# Side-chain replacements in a minibinder against a T9SS sorting domain

The target was a bacterial T9SS type A sorting domain-containing protein.

Target sequence: MKRLESYHLSQNYPNPFNPCTEISYHLPKPSFVTLKVYDVLGREMMTLVNEKKPAGTYKINLNALGLESGIYFYQLKTEDFTEKKKMILLK

Starting binder sequence: QNSSSESTFEIEVELIIKALRREMKRAAKRKDLSPKEVVKRFAEQFKEVMDDDDKELLKEVKKRLKKGKEKWSKWFVEFFSDN

Co-folded model of the target and the binder:
């Protein structure tokens, strides 16, 4: 009865980061998941997840070695959930 | 616990200003987006995720852009005008 029954997207940690950070999310049920990184104009920079995943909690390591210092956004999207957060890359 | 600190405020303000100026230069060179459209897209990204700390950041960005002479700064002030 203590299972998480809702989707969740965590703030990345560390933040600011250089060049690695961790993004966590939770799926209350099997879902097709996209997790993408965008720049300040909404241009897609990376895709971190693009597949069906079972219910559970997931941690993704992001290596932004190829990106310039700046502000970026990451978005988790499923059939039933969408959420976006801001992160700061400081090389 | 978040590792964010108050010391990143100045750095983040400068990153925002640099990003806007860089994107304005790119749009002018490529002739693909007007200055107003660059600001609009930038504003759309931030408004979706804004929290109280972001509001203070953008207030400082507005202040510094008003002191600048870039013609596009008026749209940044306008797009982020909220009460």
């Amino acid at each position: 009865m203590k299972r998480l029954e809702s989707y969740h997207l965590s703030q990345n940690y560390p933040n600011p980061f250089n060049p690695c950070t961790e993004i966590s999310y939770h799926l209350p049920k099997p879902s097709f998941v996209t997790l993408k990184v965008y720049d300040v104009l909404g241009r897609e920079m990376m895709t971190l997840v693009n597949e069906k995943k079972p219910a559970g909690t997931y941690k993704i390591n992001l290596n932004a070695l190829g990106l310039e210092s700046g502000i970026y956004f990451y978005q988790l999207k499923t059939e039933d959930f969408t959420e976006k957060k801001k992160m700061i890359l400081l090389k | 616990q978040n590792s964010s600190s108050e010391s990143t405020f100045e750095i983040e303000v400068e990153l925002i200003i640099k990003a806007l100026r860089r994107e304005m230069k790119r749009a002018a060179k490529r002739k693909d987006l007007s200055p107003k459209e660059v600001v609009k897209r930038f504003a759309e990204q931030f408004k979706e995720v804004m929290d109280d700390d972001d509001k203070e950041l953008l207030k400082e960005v507005k202040k510094r852009l008003k002191k600048g002479k870039e013609k596009w700064s008026k749209w940044f002030v306008e797009f982020f005008s909220d009460n």

All structures and effects on binding were computed, not measured.

## Step 1

Four binder replacements were made: asparagine 2 to histidine, glutamate 23 to glutamine, phenylalanine 46 to leucine and valine 49 to phenylalanine. Asn2 lay outside the interface, while Glu23 in helix 1 touched target Leu41 and paired with Arg43. In helix 2, Phe46 met target Ile71, Phe73 and Lys86, and Val49 met Phe73, Lys84 and Lys85.

Predicted affinity was much lower. Gln23 lacked the salt bridge, Leu46 only grazed target Phe73, and Phe49 missed Lys85. Moving the aromatic bulk along the helix may have spoiled its fit.

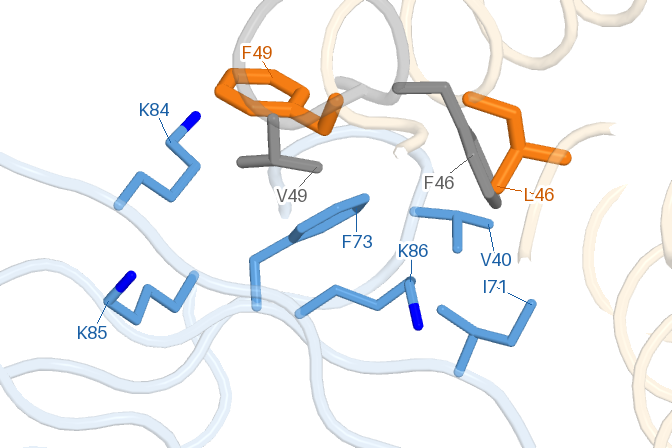
Valine 49 to phenylalanine and phenylalanine 46 to leucine near target Ile71, Phe73 and Lys84, with old side chains gray, new ones orange and target residues blue. In every panel, a dashed line is a polar contact in that particular model; only those that persist from model to model count as bonds in the text.

## Step 2

This step changed glutamine 45 to methionine and phenylalanine 46 to glutamine. Gln45 had hydrogen-bonded to target Lys84 and the Asp39 backbone, beside Phe46 on target Phe73.

Predicted binding was essentially unchanged, and the starting design was retained. Met45 gave up those bonds but reached target Tyr38, while Gln46 made little contact. Added nonpolar packing may have offset the losses.

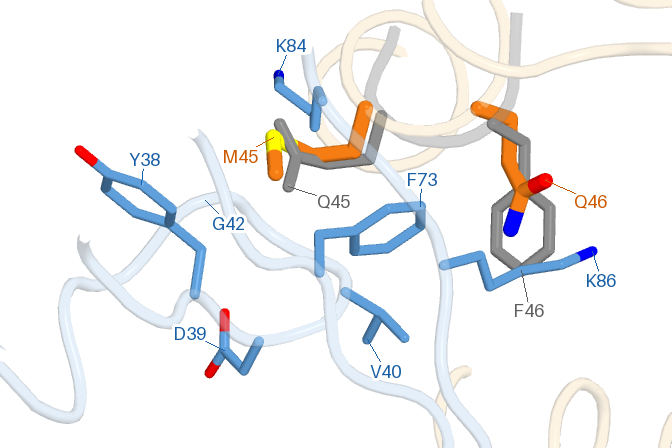
Glutamine 45 to methionine and phenylalanine 46 to glutamine, with target Tyr38, Phe73 and Lys84.

## Step 3

The replacements were glutamine 1 to asparagine, serine 3 to lysine, glutamate 23 to arginine and phenylalanine 42 to aspartate. The first two positions had no lasting target contacts. Glu23 had paired with target Arg43, and Phe42 in helix 2 had covered Val40.

Computed binding fell sharply, and no reliable bound structure emerged. Plausibly, Arg23 repelled target Arg43 or Asp42 put a charge against a hydrophobic surface.

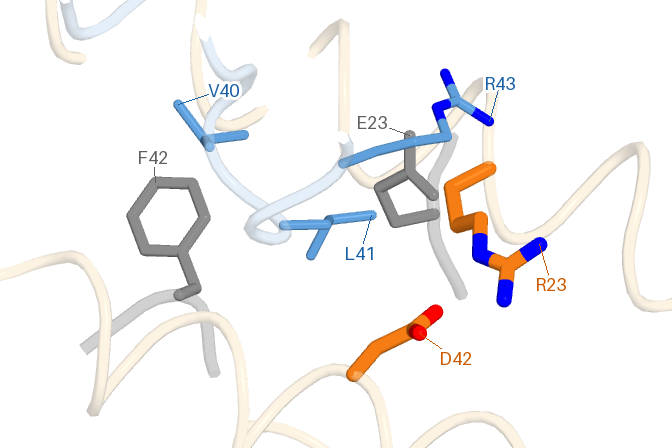
Glutamate 23 to arginine and phenylalanine 42 to aspartate, with target Val40, Leu41 and Arg43.

## Step 4

Helix 2 received valine 38 to glycine and phenylalanine 42 to tryptophan. The original side chains had rested on target Leu41 and Val40, respectively.

Predicted binding was greatly reduced. Trp42 still met target Val40, but Gly38 scarcely reached Leu41, and binder Gln45 lost both hydrogen bonds. Glycine removes packing surface and destabilizes helices, which may have contributed.

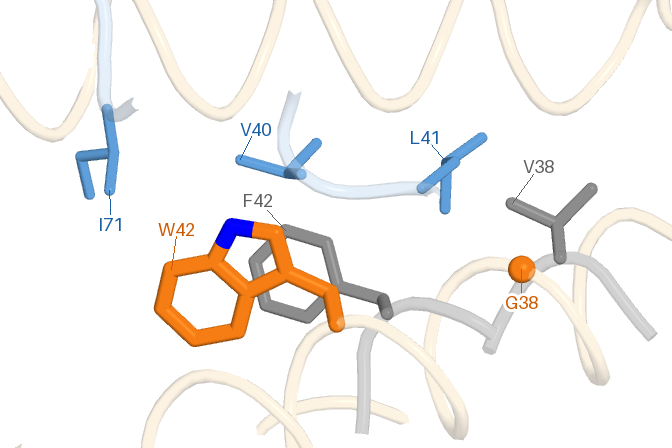
Phenylalanine 42 to tryptophan and valine 38 to glycine, with target Val40, Leu41 and Ile71.

## Step 5

Two charged residues were changed, glutamate 23 to aspartate and glutamate 48 to lysine. They had formed salt bridges with target Arg43 and Lys84, respectively.

Computed binding went down steeply, and both bridges disappeared. The shorter Asp23 touched only target Leu41, while Lys48 in helix 2 hardly met Lys84, probably because like charges repel.

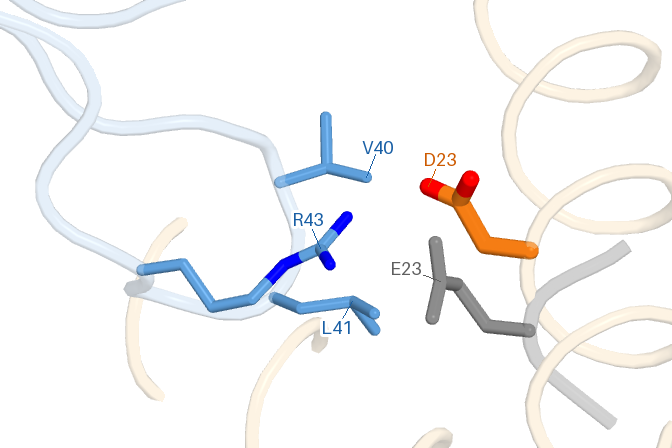
Glutamate 23 to aspartate, with target Val40, Leu41 and Arg43.

## Step 6

Leucine 15 to phenylalanine was combined with phenylalanine 46 to leucine. Leu15 in helix 1 had lain against target Ser69 and Gly70, and Phe46 against Ile71, Phe73 and Lys86.

Predicted affinity stayed about level, and the pair was not adopted. Phe15 additionally reached target Ile88 and Leu90, whereas Leu46 kept only Phe73. The two effects may have cancelled, and Leu46 alone seemed unlikely to explain step 1.

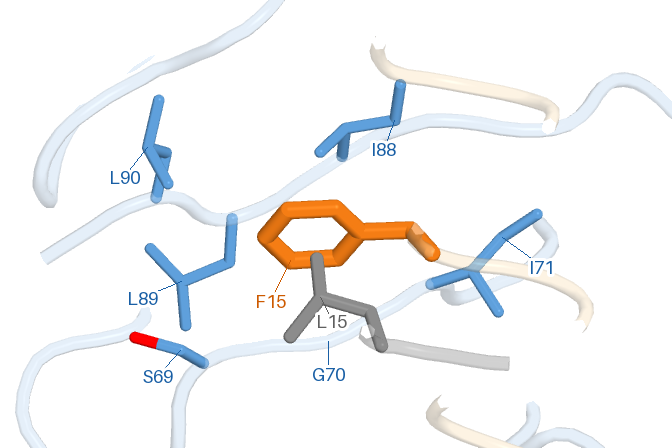
Leucine 15 to phenylalanine, with target Gly70, Ile88 and Leu90.

## Step 7

The binder's N-terminus received glutamine 1 to glutamate and asparagine 2 to leucine. Neither residue had been in steady contact with the target.

Computed binding hardly moved, so neither was kept. Both new side chains remained outside the interface. Binder Gln45 lost its bond to the target Asp39 backbone, apparently at little cost.

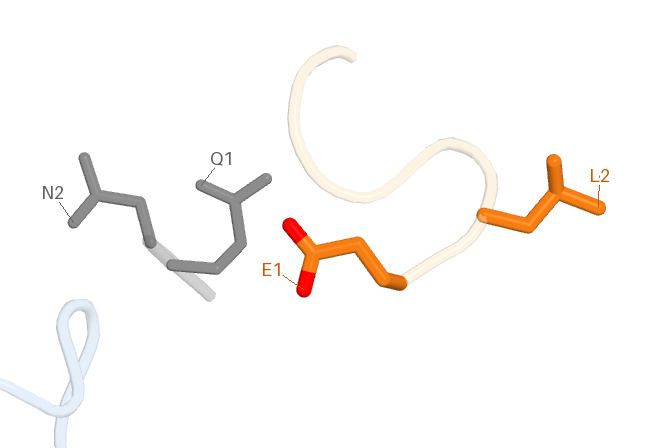
Asparagine 2 to leucine and glutamine 1 to glutamate, with the old binder overlaid on the new pose and no target residue close enough to draw.

## Step 8

The replacements were glutamate 12 to isoleucine and phenylalanine 42 to tryptophan. Glu12 in helix 1 had touched target Ile71 and Ile88 and paired with Lys86, while Phe42 had covered Val40.

Predicted affinity was lower. Ile12 retained only the contact with target Ile88, and Trp42 gained a backbone hydrogen bond to Val40. Losing the salt bridge, or accommodating the larger ring, may have outweighed that gain.

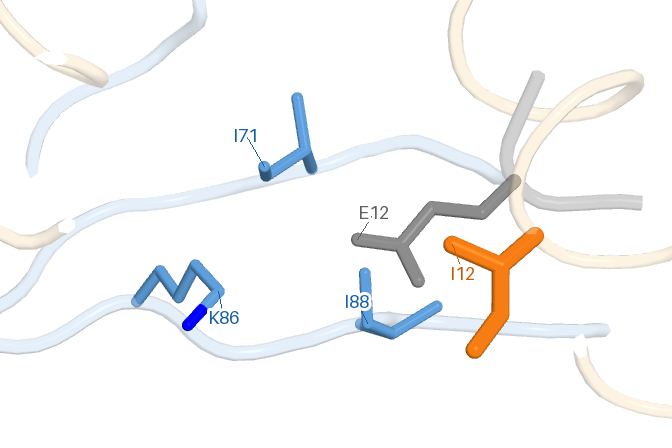
Glutamate 12 to isoleucine, with target Ile71, Lys86 and Ile88.

## Step 9

This step introduced leucine 58 to isoleucine in helix 3 and lysine 69 to glycine in a binder loop. Neither position had a persistent target contact.

Predicted binding was improved, and this became the best design so far. The new residues also stayed clear of the target. Binder Arg22 gained contact with target Glu68, but other contacts were lost, so the interface did not explain the gain. An effect on the binder's own fold was possible.

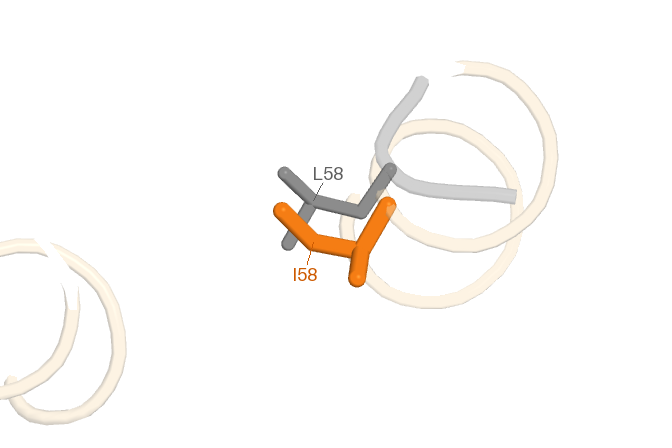
Leucine 58 to isoleucine, with no target residue close enough to draw.

## Step 10

The step 9 design received glutamine 1 to asparagine, leucine 15 to isoleucine, glutamate 23 to valine and aspartate 54 to glutamate. Gln1 lay off the interface, and Leu15 touched target Gly70 and Leu90. Glu23 paired with target Arg43 but sat near the like-charged Asp39, while Asp54 in helix 3 paired with Lys86.

Computed binding went up, and all four were carried forward. Ile15 added target Ile88, Val23 kept Leu41 without either charge interaction, and the longer Glu54 both bridged to and lay against Lys86. Binder Leu33 now reached target Leu41, and binder Arg22 and Phe42 bonded to the target backbone at Ser69 and Val40. Better packing probably helped, although no replacement was tested alone.

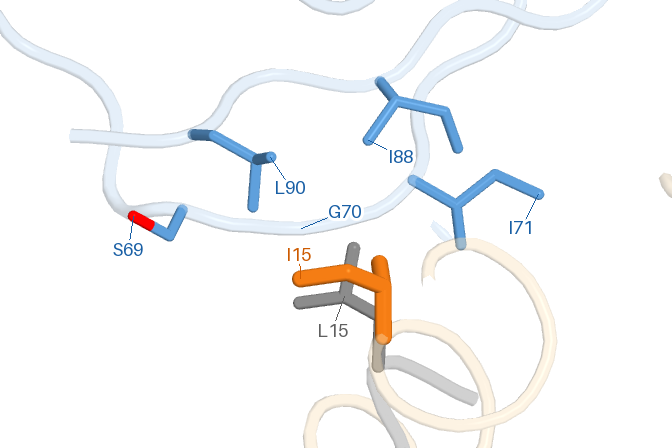
Leucine 15 to isoleucine, with target Gly70, Ile88 and Leu90.

## Step 11

The new best design so far received isoleucine 16 to phenylalanine, arginine 41 to valine, phenylalanine 46 to tryptophan and leucine 57 to valine. Ile16 had touched target Ile71, Arg41 had touched Leu41, and Phe46 had covered Ile71 and Phe73. Leu57 in helix 3 had only brushed target Lys86.

Predicted affinity was far lower. The first three positions kept their partners, but Val57 had none, and binder Phe42 lost its backbone bond. Two larger rings over target Ile71 may have crowded the interface.

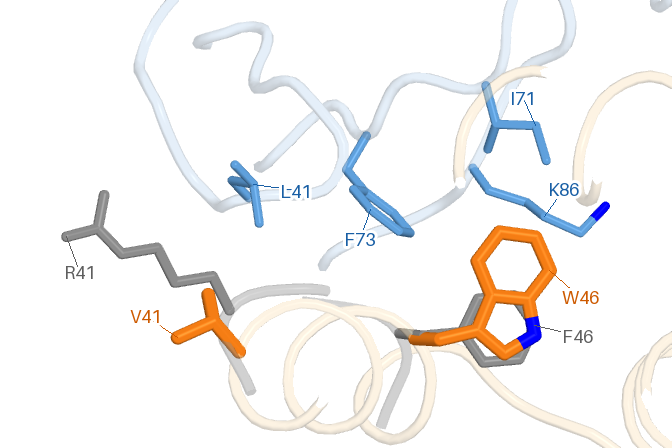
Phenylalanine 46 to tryptophan and arginine 41 to valine, with target Leu41, Ile71 and Phe73.

## Step 12

The replacements were arginine 22 to proline, leucine 33 to serine, glutamate 48 to methionine and valine 49 to glutamine. Arg22 in helix 1 had engaged target Glu68 and Ser69, and the loop residue Leu33 had touched Leu41. Glu48 had paired with target Lys84, while Val49 had spanned Phe73 and Lys84 through Lys86.

Predicted binding was severely reduced. The binder shifted, Pro22 and Ser33 lost contact, Met48 only skimmed target Lys84, and Gln49 moved toward Asp39 and Val40. Proline probably distorted helix 1, compounding the loss of salt bridges.

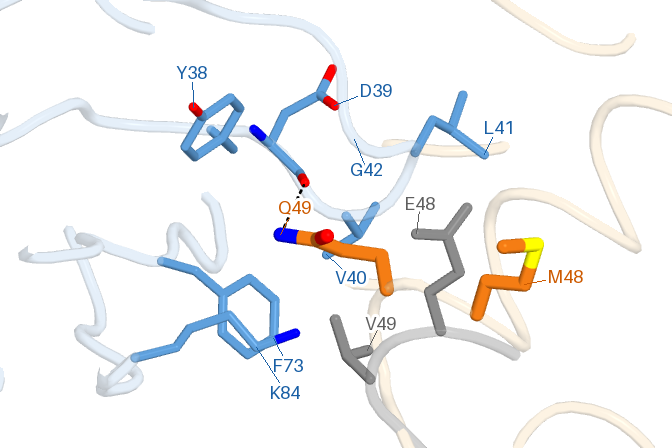
Valine 49 to glutamine and glutamate 48 to methionine near target Asp39, Phe73 and Lys84, with the old binder overlaid on the new pose.

## Step 13

This step combined arginine 26 to histidine, leucine 33 to phenylalanine, glutamine 45 to arginine and glutamate 54 to asparagine. Arg26 in helix 1 and Glu54 had formed salt bridges with target Glu68 and Lys86, respectively. Leu33 had touched target Leu41, and Gln45 had bonded to Lys84.

Computed binding dropped markedly. His26 and Phe33 made no stable contact, Arg45 lost the bond to target Lys84, and Asn54 offered Lys86 only a hydrogen bond. Weaker charge complementarity was a likely contributor.

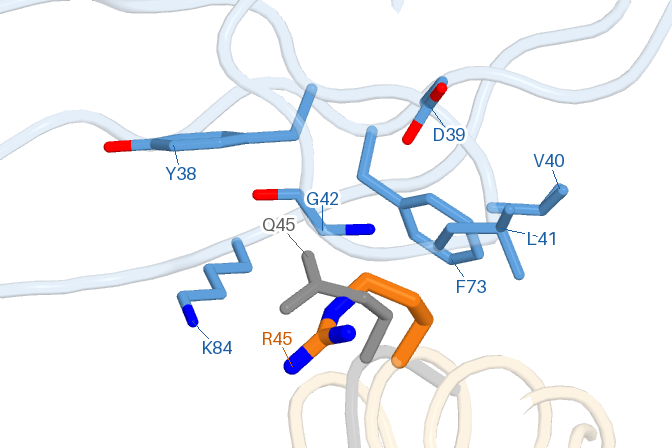
Glutamine 45 to arginine, with target Val40, Gly42, Phe73 and Lys84.

## Step 14

The binder received asparagine 1 to serine, arginine 26 to glutamate, glutamine 45 to methionine and serine 81 to glycine. Positions 1 and 81 lay in loops outside the interface. Arg26 had paired with target Glu68, and Gln45 had bonded to Lys84.

Predicted affinity was much lower. Glu26 switched to target Arg43, Met45 touched Lys84 without bonding, and binder Leu33 and Phe42 lost their Leu41 contact and Val40 backbone bond. The new salt bridge apparently did not compensate.

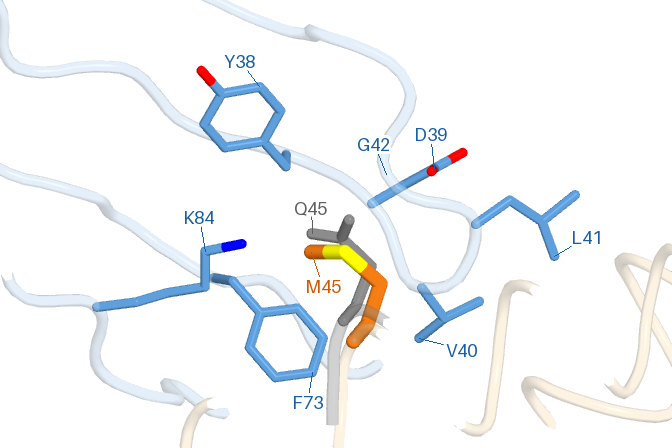
Glutamine 45 to methionine, with target Gly42, Phe73 and Lys84.

## Step 15

Glutamine 45 to methionine and phenylalanine 46 to glutamine, the pair from step 2, were applied to the best design so far. Gln45 had bonded to target Lys84, and Phe46 had covered Ile71 and Phe73.

Computed binding went down. Met45 reached target Tyr38, while Gln46 traded hydrophobic packing for a hydrogen bond to Lys86. The Leu33 contact and Phe42 backbone bond gained by the binder in step 10 disappeared. The starting design had neither to lose, which may explain the different outcomes.

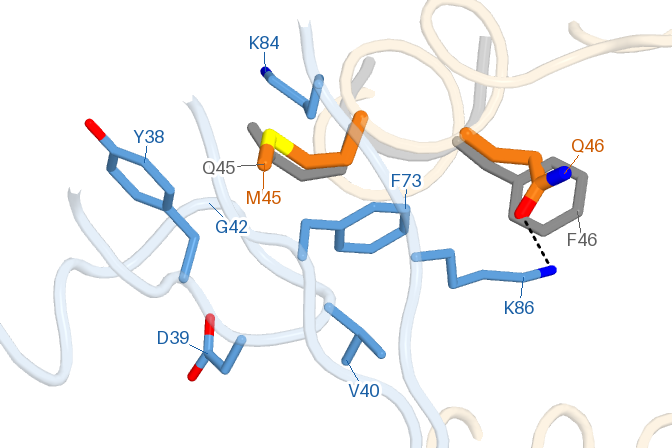
Glutamine 45 to methionine and phenylalanine 46 to glutamine, with target Tyr38, Phe73 and Lys86.

## Step 16

Serine 5 to glutamate accompanied glutamine 45 to methionine. Ser5 in helix 1 had no regular target partner, whereas Gln45 had touched target Gly42 and Phe73 and bonded to Lys84.

Predicted binding was strongly reduced. Glu5 stayed outside the interface, and Met45 reached target Tyr38, but the same Leu33 and Phe42 interactions were lost. This suggested that methionine unsettled neighboring contacts, although an indirect effect of Glu5 was not excluded.

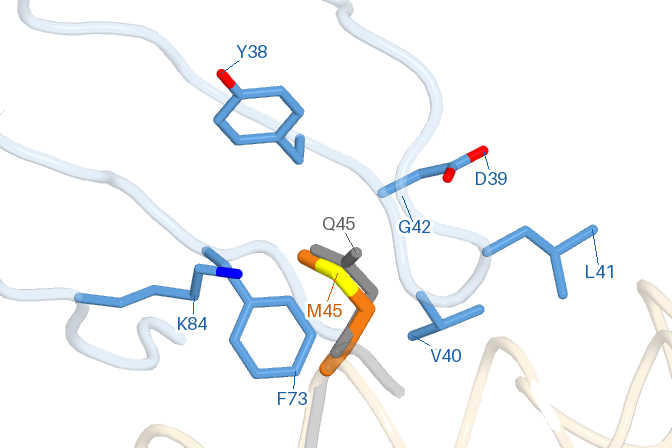
Glutamine 45 to methionine, with target Tyr38, Gly42, Phe73 and Lys84.

## Step 17

Glutamine 45 to methionine was paired with valine 49 to threonine. Both original residues had touched target Phe73 and Lys84, and Val49 had also reached Lys85 and Lys86.

Predicted affinity was again far lower. Met45 could not hydrogen-bond to target Lys84, and Thr49 no longer met Lys86. Binder Glu12 lost its salt bridge, and binder Leu33 and Val38 left target Leu41. Threonine's hydroxyl may have suited this nonpolar packing site poorly.

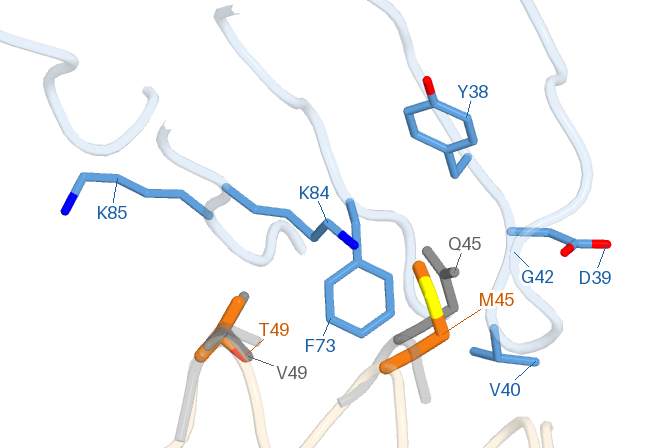
Glutamine 45 to methionine and valine 49 to threonine, with target Phe73, Lys84 and Lys85.

## Final design and target preferences

The best design overall came from step 10 and carried Asn1, Ile15, Val23, Glu54, Ile58 and Gly69. Its predicted affinity was much higher than at the start, and its interface was modelled with confidence.

Final sequence: NNSSSESTFEIEVEIIIKALRRVMKRAAKRKDLSPKEVVKRFAEQFKEVMDDDEKELIKEVKKRLKKGGEKWSKWFVEFFSDN

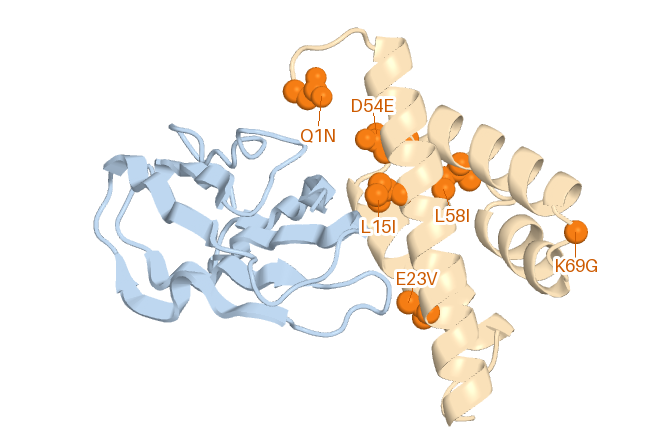
The final complex, with the target pale blue, the binder pale orange and side chains that differ from the start as orange spheres.

The predictions favored nonpolar binder side chains over the target's strands: Ile15 on Gly70, Ile88 and Leu90, Ile16 on Ile71, Phe46 on Ile71 and Phe73, and Val49 on Phe73. At the adjoining target loop, binder Val23, Leu33, Val38 and Arg41 surrounded Leu41, while Phe42 covered Val40 and bonded to its backbone.

They also favored complementary polar groups. Binder Glu12 and Glu54 paired with target Lys86, Glu48 and Gln45 engaged Lys84, and Arg22 and Arg26 paired with Glu68. Pairing with target Arg43 appeared dispensable.

The predictions disfavored designs that removed the other salt bridges, put glycine or proline in the contacting helices, or placed tryptophan or aspartate at binder position 42. Methionine at position 45 never accompanied a gain, despite often reaching further across the target. Because every step combined replacements, these preferences remained inferences.